# Variants of an antibody Fv against Brother of CDO

The target was an Ig-like C2-type domain of human Brother of CDO: PQVTVQPASTVQKPGGTVILGCVVEPPRMNVTWRLNGKELNGSDDALGVLITHGTLVITALNNHTVGRYQCVARMPAGAVASVPATVT

The starting Fv was: VH: QVQLVQSGAEVKKPGASVKVSCKASGYTLTNYYIHWVRQAPGQGLEWMGYINPKYDITKYHQNFKDRVTMTRDTSISTAYMELSRLRSDDTAVYYCARLSTGRLGFFGFAYWGQGTTVTVSS VL: DIVMSQSPSSLSASVGDRVTITCKSSQSDGNYPFRSLLLAWYQQKPGKSPKLLIYWLDTLESGVPDRFSGSGSGTDFTLTISSLQPEDFATYYCQQSFNTYTFGQGTKLEIK

This is the structural model for those sequences.
Amino acid sequence: PQVTVQPASTVQKPGGTVILGCVVEPPRMNVTWRLNGKELNGSDDALGVLITHGTLVITALNNHTVGRYQCVARMPAGAVASVPATVT
Amino acid sequence: QVQLVQSGAEVKKPGASVKVSCKASGYTLTNYYIHWVRQAPGQGLEWMGYINPKYDITKYHQNFKDRVTMTRDTSISTAYMELSRLRSDDTAVYYCARLSTGRLGFFGFAYWGQGTTVTVSS
Amino acid sequence: DIVMSQSPSSLSASVGDRVTITCKSSQSDGNYPFRSLLLAWYQQKPGKSPKLLIYWLDTLESGVPDRFSGSGSGTDFTLTISSLQPEDFATYYCQQSFNTYTFGQGTKLEIK
């Protein structure tokens, strides 16, 4: 697998929306996300972190959701992680 | 099943305040933001703001920032919206709303209260 | 704030017709790629709360018939109803969710 569009580092005000996406080849692979190297277990509605279809949305940025994000594309043959995107 | 049940209709005079309640059931209030949206008669939907009930963090649309307060009481699973210094153009139906169930990252208001009619007249 | 402009404001159609409702955003994706994905559509009947039809640009909410579809990119978004049914006569709203939650002014769909 290959990440063809990397998530972009983002600077946002507290309470602002952040959108991180990545595009992988081949398309429609399972994509997961890491925050500071730790894998996220799907969406967390209380934190306002929504994950779907290779896209991660921080609905309202806060101290718990800043950091370094990577998308991870997985196949039986192996996994590829994106370049980290810093969110501040 | 998720339900949002709002307080009953209110009639107010200009200059007064109104406080609308939104009682959540079928889920834990602190797991999701509560949004407030209003609709004047014959008009469209207007987003007013939200509260994060877990952290008591709010964001208000600029049009309401000076007059609206959103609060919650987690012990009774209820969110509140208070609008002060009412004017006749605040006559509207006021809704609370919640995003869809979030494991798949959905982003839309799937759950709405029944609406609370607030009439402001002299 | 991002302004969402719907057209037409009202529309008359017959059962069985294909209907297209358009929504235009005042801002494109710019420095926020994928923002257009935060687009939703709602149906509202008189005296009732809005009902979510489509979220994430083109994903149908559970229980919504597949005659409804969403599409678009950049600033231009479309809700399509492929074959109108009697229960589809209502007002439809688009909504964007980047930073604030802005609704279009609505499109009233009436029986011809």
């Amino acid at each position: 697998p290959q990440v063809t569009v990397q998530p972009a580092s983002t600077v946002q005000k507290p309470g602002g929306t952040v959108i991180l996406g990545c595009v992988v080849e081949p398309p429609r692979m399972n994509v997961t996300w890491r925050l500071n190297g730790k894998e996220l277990n799907g969406s967390d509605d209380a934190l306002g972190v929504l994950i779907t279809h290779g896209t991660l949305v921080i609905t309202a940025l806060n101290n718990h959701t800043v950091g370094r994000y990577q998308c991870v594309a997985r196949m039986p043959a192996g996994a590829v992680a994106s370049v980290p995107a810093t969110v501040t | 099943q998720v339900q949002l049940v709002q307080s009953g209709a209110e009639v107010k005079k200009p200059g007064a305040s109104v406080k609308v309640s939104c009682k959540a059931s079928g889920y834990t209030l602190t797991n999701y933001y509560i949004h407030w949206v209003r609709q004047a008669p014959g008009q469209g939907l207007e987003w007013m703001g939200y509260i994060n009930p877990k952290y008591d963090i709010t964001k208000y649309h600029q049009n309401f920032k000076d007059r609206v307060t959103m609060t919650r009481d987690t012990s009774i699973s209820t969110a509140y919206m208070e609008l002060s210094r009412l004017r006749s153009d605040d006559t509207a139906v006021y809704y609370c709303a919640r995003l869809s169930t979030g494991r798949l990252g959905f982003f839309g208001f799937a759950y709405w209260g029944q609406g609370t009619t607030v009439t402001v007249s002299s | 704030d991002i302004v969402m402009s719907q057209s037409p404001s009202s529309l008359s159609a017959s059962v069985g017709d294909r209907v297209t409702i358009t929504c235009k955003s005042s801002q494109s994706d710019g420095n926020y790629p994928f923002r257009s994905l935060l687009l939703a559509w709602y149906q509202q009947k008189p005296g009732k709360s809005p009902k979510l039809l489509i979220y994430w640009l083109d994903t149908l909410e559970s229980g919504v018939p597949d005659r409804f579809s969403g599409s678009g990119s950049g600033t231009d978004f479309t809700l399509t109803i492929s074959s109108l049914q009697p229960e589809d006569f209502a007002t439809y709203y688009c909504q964007q969710s980047f930073n604030t939650y802005t609704f279009g002014q609505g499109t009233k769909l009436e029986i011809k």

The site comprised a strand surface, including target Ile19, Leu50, Thr55 and Val57, and neighboring loops, one of which carried the acidic target Asp45. The light chain lay mainly against the strands, while the heavy chain reached the Asp45 loop. Residues are numbered sequentially along each chain.

Nothing was tested at the bench: all structures and effects on binding were computed.

## Round 1: heavy-chain phenylalanine 107 to proline

Changing heavy-chain phenylalanine 107 to proline left the modelled interface about as good as before, so the starting design remained the incumbent. This CDR-H3 residue had rested against target Leu50 and Thr59. The smaller proline kept only Leu50, while heavy-chain Lys59 gained packing against target Gly15.

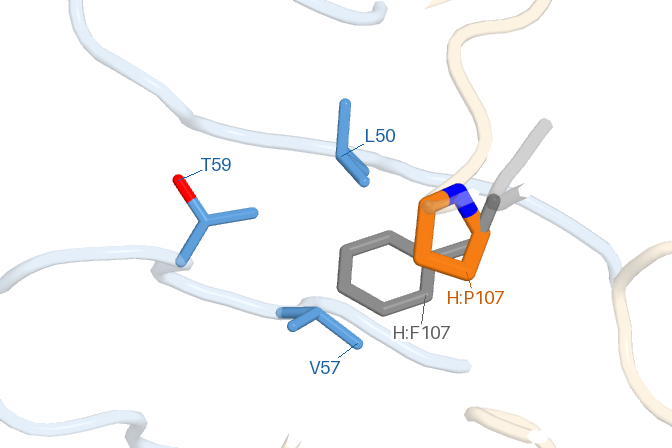
Heavy-chain phenylalanine 107 (gray) to proline (orange), with target Leu50, Val57 and Thr59 in blue. Each close-up shows one of several predicted models, with close polar atoms joined by dashes; only those that persist from model to model count as bonds in the text.

## Round 2: heavy-chain phenylalanine 106 to glycine and light-chain tyrosine 32 to asparagine

Heavy-chain phenylalanine 106 to glycine, combined with light-chain tyrosine 32 to asparagine, was favored by the calculation, and both mutations were carried forward. In CDR-L1, Tyr32 had only grazed target Thr10, Val11 and Gln12, whereas the asparagine hydrogen-bonded to the backbone of target Ile19. Heavy-chain residue 106 had little contact with target Leu50 in either form. The new bond offered a plausible explanation, but neither mutation was tested alone.

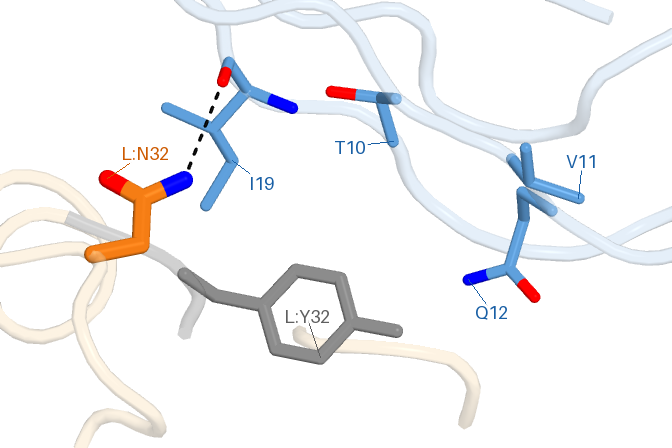
Light-chain tyrosine 32 to asparagine, with target Thr10, Val11, Gln12 and Ile19.

## Round 3: heavy-chain tyrosine 50 to serine

Heavy-chain tyrosine 50 to serine made little difference to the prediction, and the incumbent stood. The CDR-H2 ring had leaned on target Ala60, and serine made no lasting contact, suggesting that this packing contributed little.

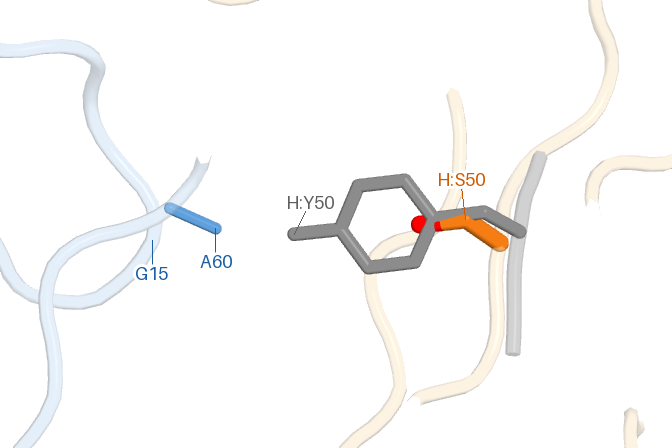
Heavy-chain tyrosine 50 to serine, with target Gly15 and Ala60.

## Round 4: heavy-chain tyrosine 33 to lysine

On mutation of heavy-chain tyrosine 33 to lysine, the modelled interface improved, giving a new incumbent. The CDR-H1 tyrosine had lain against target Gly48 and Ala60. Lysine instead formed a salt bridge with target Asp45, along with hydrogen bonds involving the backbone of each residue. Pairing a flexible, positive side chain with the carboxylate probably outweighed the loss of both the ring's packing and a hydrogen bond from light-chain Asn99 to target Gln12.

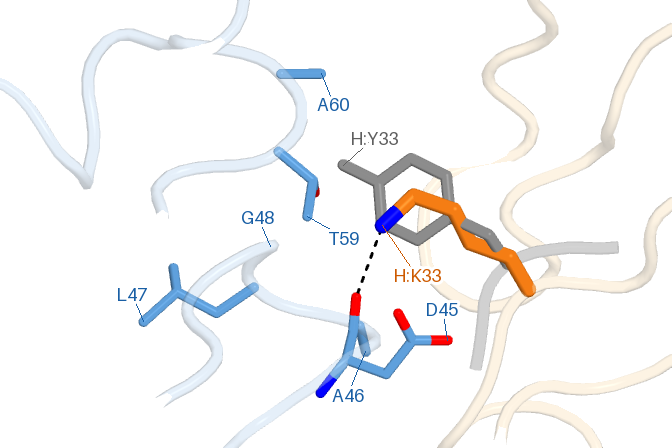
Heavy-chain tyrosine 33 to lysine, with target Asp45, Gly48, Thr59 and Ala60.

## Round 5: light-chain phenylalanine 34 to lysine

Light-chain phenylalanine 34 to lysine was neither favored nor disfavored, and was not kept. The CDR-L1 ring had covered target Ile19 and Gly21; lysine retained Ile19 and hydrogen-bonded to target Thr55. Light-chain Asn32 gained packing against target Ile19, while light-chain Trp56 lost target Thr55. These gains and losses may have cancelled.

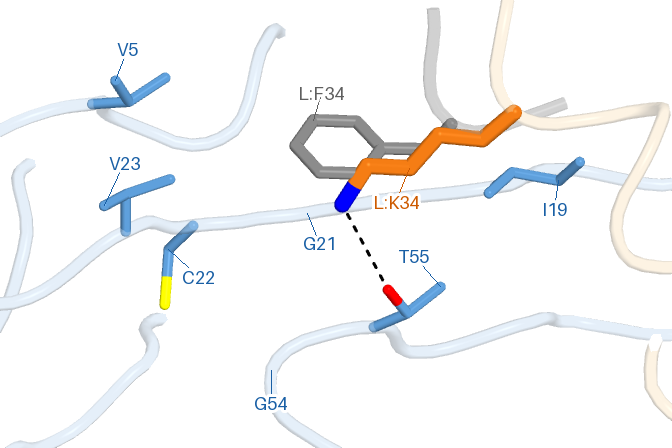
Light-chain phenylalanine 34 to lysine, with target Ile19, Gly21 and Thr55.

## Round 6: light-chain phenylalanine 98 to valine

Mutating light-chain phenylalanine 98 to valine gave a variant level with the incumbent, which stayed. The CDR-L3 ring had spanned target Thr17 and Ile19, but the shorter valine reached only Thr17. A new contact between light-chain Phe34 and target Cys22 may have compensated.

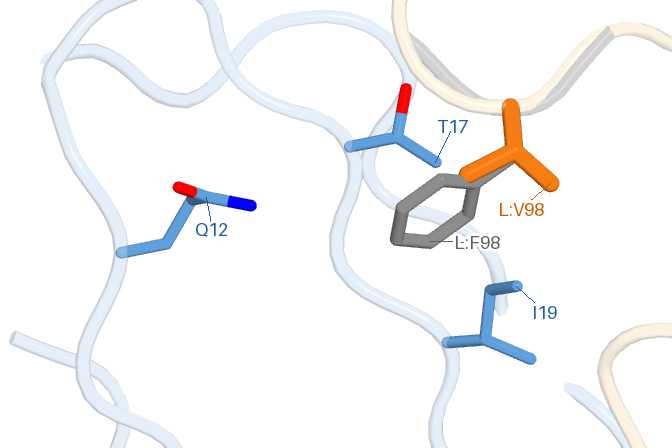
Light-chain phenylalanine 98 to valine, with target Gln12, Thr17 and Ile19.

## Round 7: light-chain leucine 38 to isoleucine and asparagine 99 to threonine

With light-chain leucine 38 changed to isoleucine and light-chain asparagine 99 to threonine, the modelled interface deteriorated, and the pair was discarded. In CDR-L1, Leu38 had nestled against target Ile19 and Val57, whereas isoleucine only brushed Val57. In CDR-L3, threonine lost the hydrogen bonds that Asn99 had made with target Thr17. Light-chain Phe34 again picked up target Cys22. Both replacements branch close to the backbone and may have fitted poorly, but their effects could not be separated.

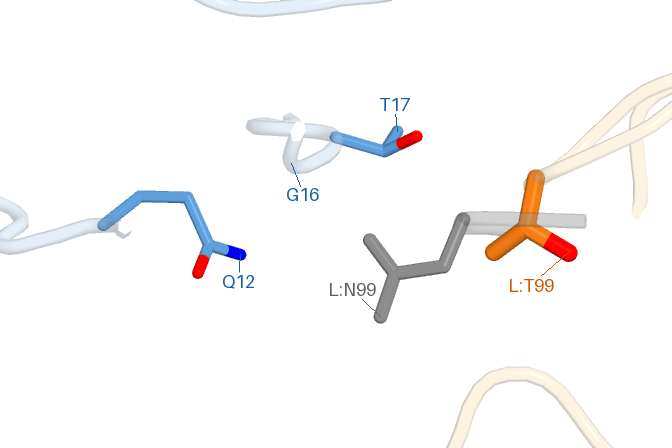
Light-chain asparagine 99 to threonine, with target Gln12, Gly16 and Thr17.

## Round 8: light-chain tryptophan 56 to tyrosine

Light-chain tryptophan 56 to tyrosine was roughly neutral in the calculation, so tryptophan remained. Both CDR-L2 rings met target Thr52 and Thr55. Tyrosine gave up target Val57 but hydrogen-bonded to Thr55, and heavy-chain Arg103 gained a backbone hydrogen bond with target Ser43. Polar contacts appeared to offset the lost hydrophobic one.

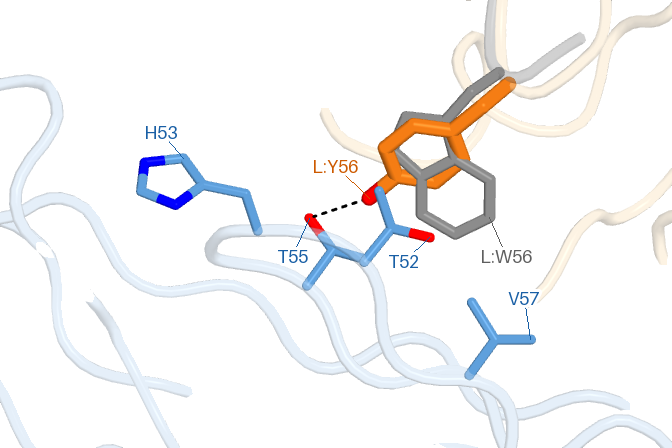
Light-chain tryptophan 56 to tyrosine, with target Thr52, Thr55 and Val57.

## Round 9: heavy-chain tyrosine 50 to tryptophan and light-chain phenylalanine 98 to histidine

Together, heavy-chain tyrosine 50 to tryptophan and light-chain phenylalanine 98 to histidine left the prediction essentially unchanged, and neither was adopted. Heavy-chain Tyr50 by now scarcely reached target Ala60, and the larger tryptophan did no more. Histidine preserved the ring contacts with target Thr17 and Ile19.

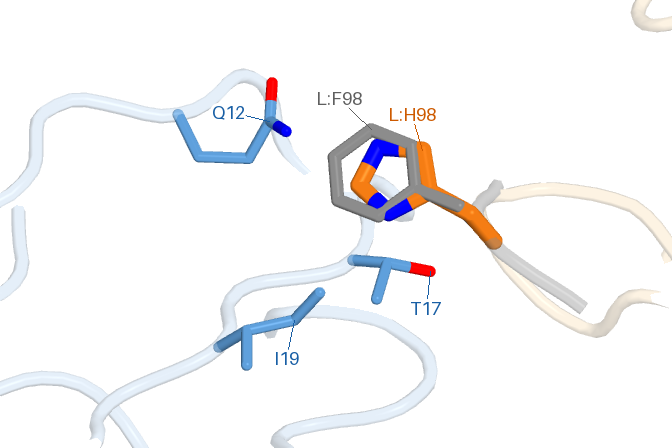
Light-chain phenylalanine 98 to histidine, with target Gln12, Thr17 and Ile19.

## Round 10: heavy-chain phenylalanine 107 to proline

Heavy-chain phenylalanine 107 to proline, applied to the current incumbent, was favored by the calculation and carried forward. Both side chains touched target Leu50, so the contact changes lay elsewhere. Heavy-chain Leu99 gained target Asp45, and heavy-chain Arg103 settled against target Asn41 and made a backbone hydrogen bond with target Ser43. Light-chain Trp56 lost target Thr55.

The same mutation had been neutral in round 1. Proline restricts the backbone, and it may have shaped CDR-H3 usefully only once the adjacent Gly106, or heavy-chain Lys33, was present.

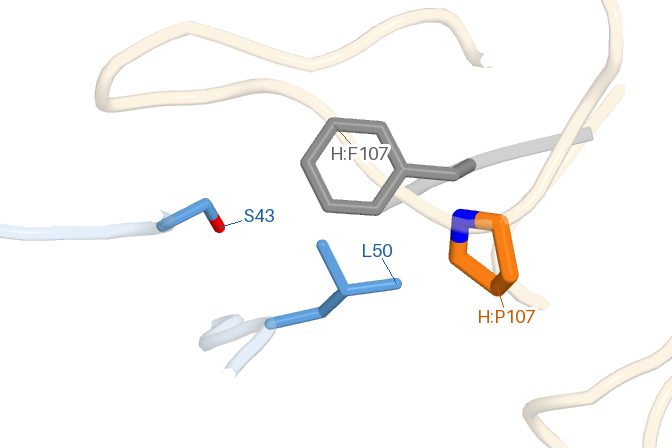
Heavy-chain phenylalanine 107 to proline, with target Ser43 and Leu50.

## Round 11: light-chain phenylalanine 98 to tyrosine

After light-chain phenylalanine 98 was changed to tyrosine, the modelled interface held steady, and the incumbent was retained. Both rings lay against target Thr17 and Ile19, and the added hydroxyl found no hydrogen-bond partner on the target.

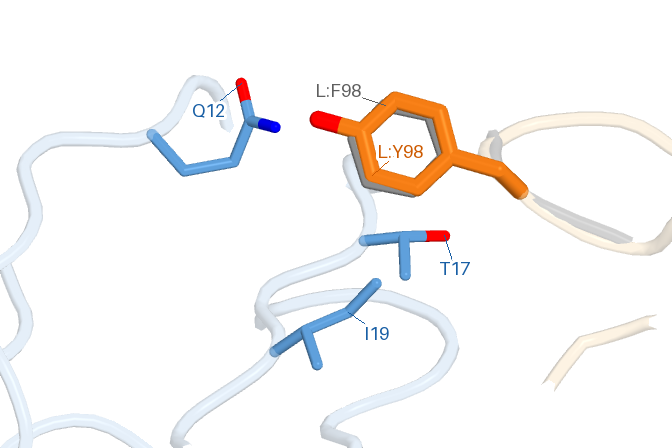
Light-chain phenylalanine 98 to tyrosine, with target Gln12, Thr17 and Ile19.

## Round 12: light-chain leucine 37 to serine

Light-chain leucine 37 to serine had no clear computed effect and was set aside. Shortening this CDR-L1 side chain removed most of its contact with target Thr55. Heavy-chain Arg103 also lost packing against target Asn41, while light-chain Phe34 gained target Cys22. The leucine therefore seemed dispensable.

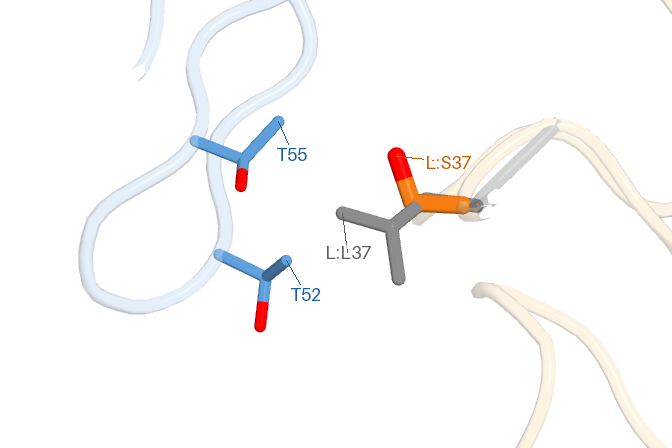
Light-chain leucine 37 to serine, with target Thr52 and Thr55.

## Round 13: heavy-chain asparagine 52 to threonine

Heavy-chain asparagine 52 to threonine roughly matched the incumbent without replacing it. The CDR-H2 asparagine had hydrogen-bonded to the backbone of target Ala46. Threonine, which carries a methyl group, packed against that residue instead, apparently an even exchange.

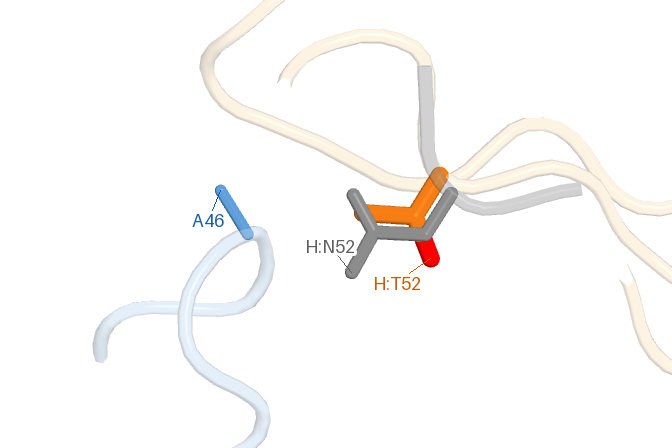
Heavy-chain asparagine 52 to threonine, with target Ala46.

## Round 14: heavy-chain tyrosine 55 to tryptophan and glycine 105 to glutamine

Heavy-chain tyrosine 55 to tryptophan with heavy-chain glycine 105 to glutamine brought no net change in the calculation, and the incumbent stayed. In CDR-H2, tryptophan kept target His64 and added target Ala46 and Leu47. In CDR-H3, glutamine retained the backbone hydrogen bond to target Ser43 and added packing there. However, heavy-chain Arg103 lost its packing against target Asn41 and its bond with target Ser43, and light-chain Trp56 lost target Ile51, perhaps cancelling the gains.

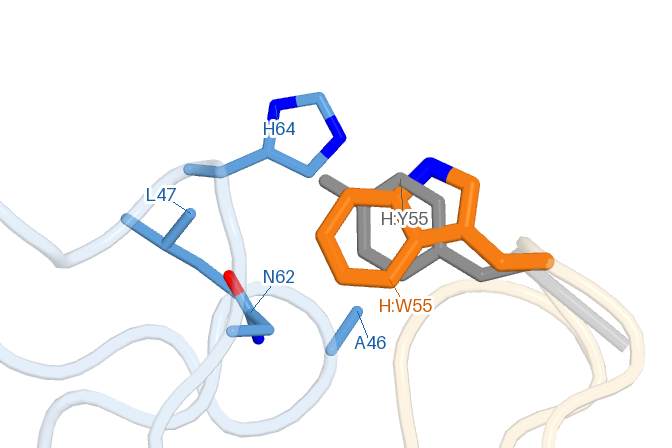
Heavy-chain tyrosine 55 to tryptophan, with target Ala46, Leu47 and His64.

## Round 15: heavy-chain tyrosine 55 to isoleucine

Heavy-chain tyrosine 55 to isoleucine was computed to be about neutral and was not retained. Tyrosine had rested on target His64, whereas isoleucine made no persistent contact, and heavy-chain Lys54 lost target Ala46. Together with round 14, this suggested that packing here mattered little.

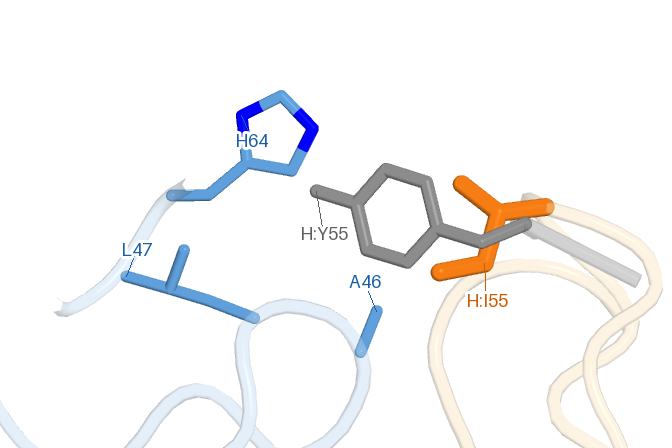
Heavy-chain tyrosine 55 to isoleucine, with target Ala46, Leu47 and His64.

## The resulting design and the target's preferences

The best design of the series was the incumbent from round 10: VH: QVQLVQSGAEVKKPGASVKVSCKASGYTLTNYKIHWVRQAPGQGLEWMGYINPKYDITKYHQNFKDRVTMTRDTSISTAYMELSRLRSDDTAVYYCARLSTGRLGGPGFAYWGQGTTVTVSS VL: DIVMSQSPSSLSASVGDRVTITCKSSQSDGNNPFRSLLLAWYQQKPGKSPKLLIYWLDTLESGVPDRFSGSGSGTDFTLTISSLQPEDFATYYCQQSFNTYTFGQGTKLEIK

It differed from the start at heavy-chain Lys33, Gly106 and Pro107 and light-chain Asn32. The calculation favored it over the starting Fv by a wide margin, although confidence in its predicted interface was moderate.

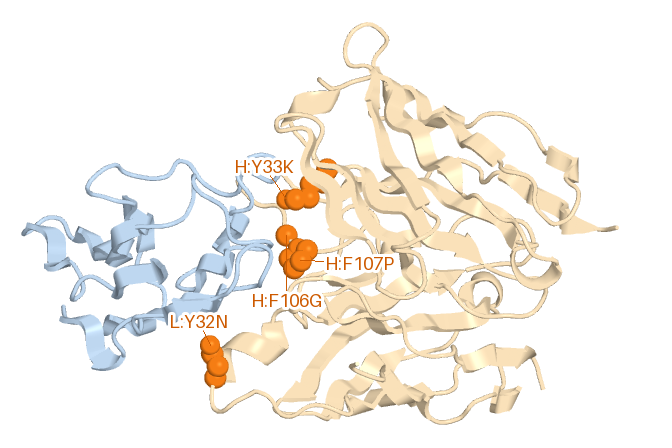
The final complex, with the target in pale blue, the Fv in pale orange and the mutated side chains as orange spheres.

At the target's Asp45 loop, the predictions favored a positively charged lysine at heavy-chain position 33, which in the final model also hydrogen-bonded to target Thr59. They favored a compact proline at heavy-chain 107 against target Leu50, but only with the earlier mutations present. Glycine at heavy-chain 106 and a small hydrogen-bonding amide at light-chain 32 were favored as a pair.

On the strands, the preferred model placed hydrophobic light-chain Leu38 against target Ile19 and Val57 and an aromatic ring at light-chain 56 against target Thr52, while light-chain Asn99 hydrogen-bonded to target Thr17 in the adjoining loop. The change to avoid, by these predictions, was the joint replacement of light-chain Leu38 and Asn99 with isoleucine and threonine. Heavy-chain positions 50, 52, 55 and 105 and light-chain positions 34, 37, 56 and 98 tolerated the substitutions tried, and extra bulk, where tested, brought no predicted advantage.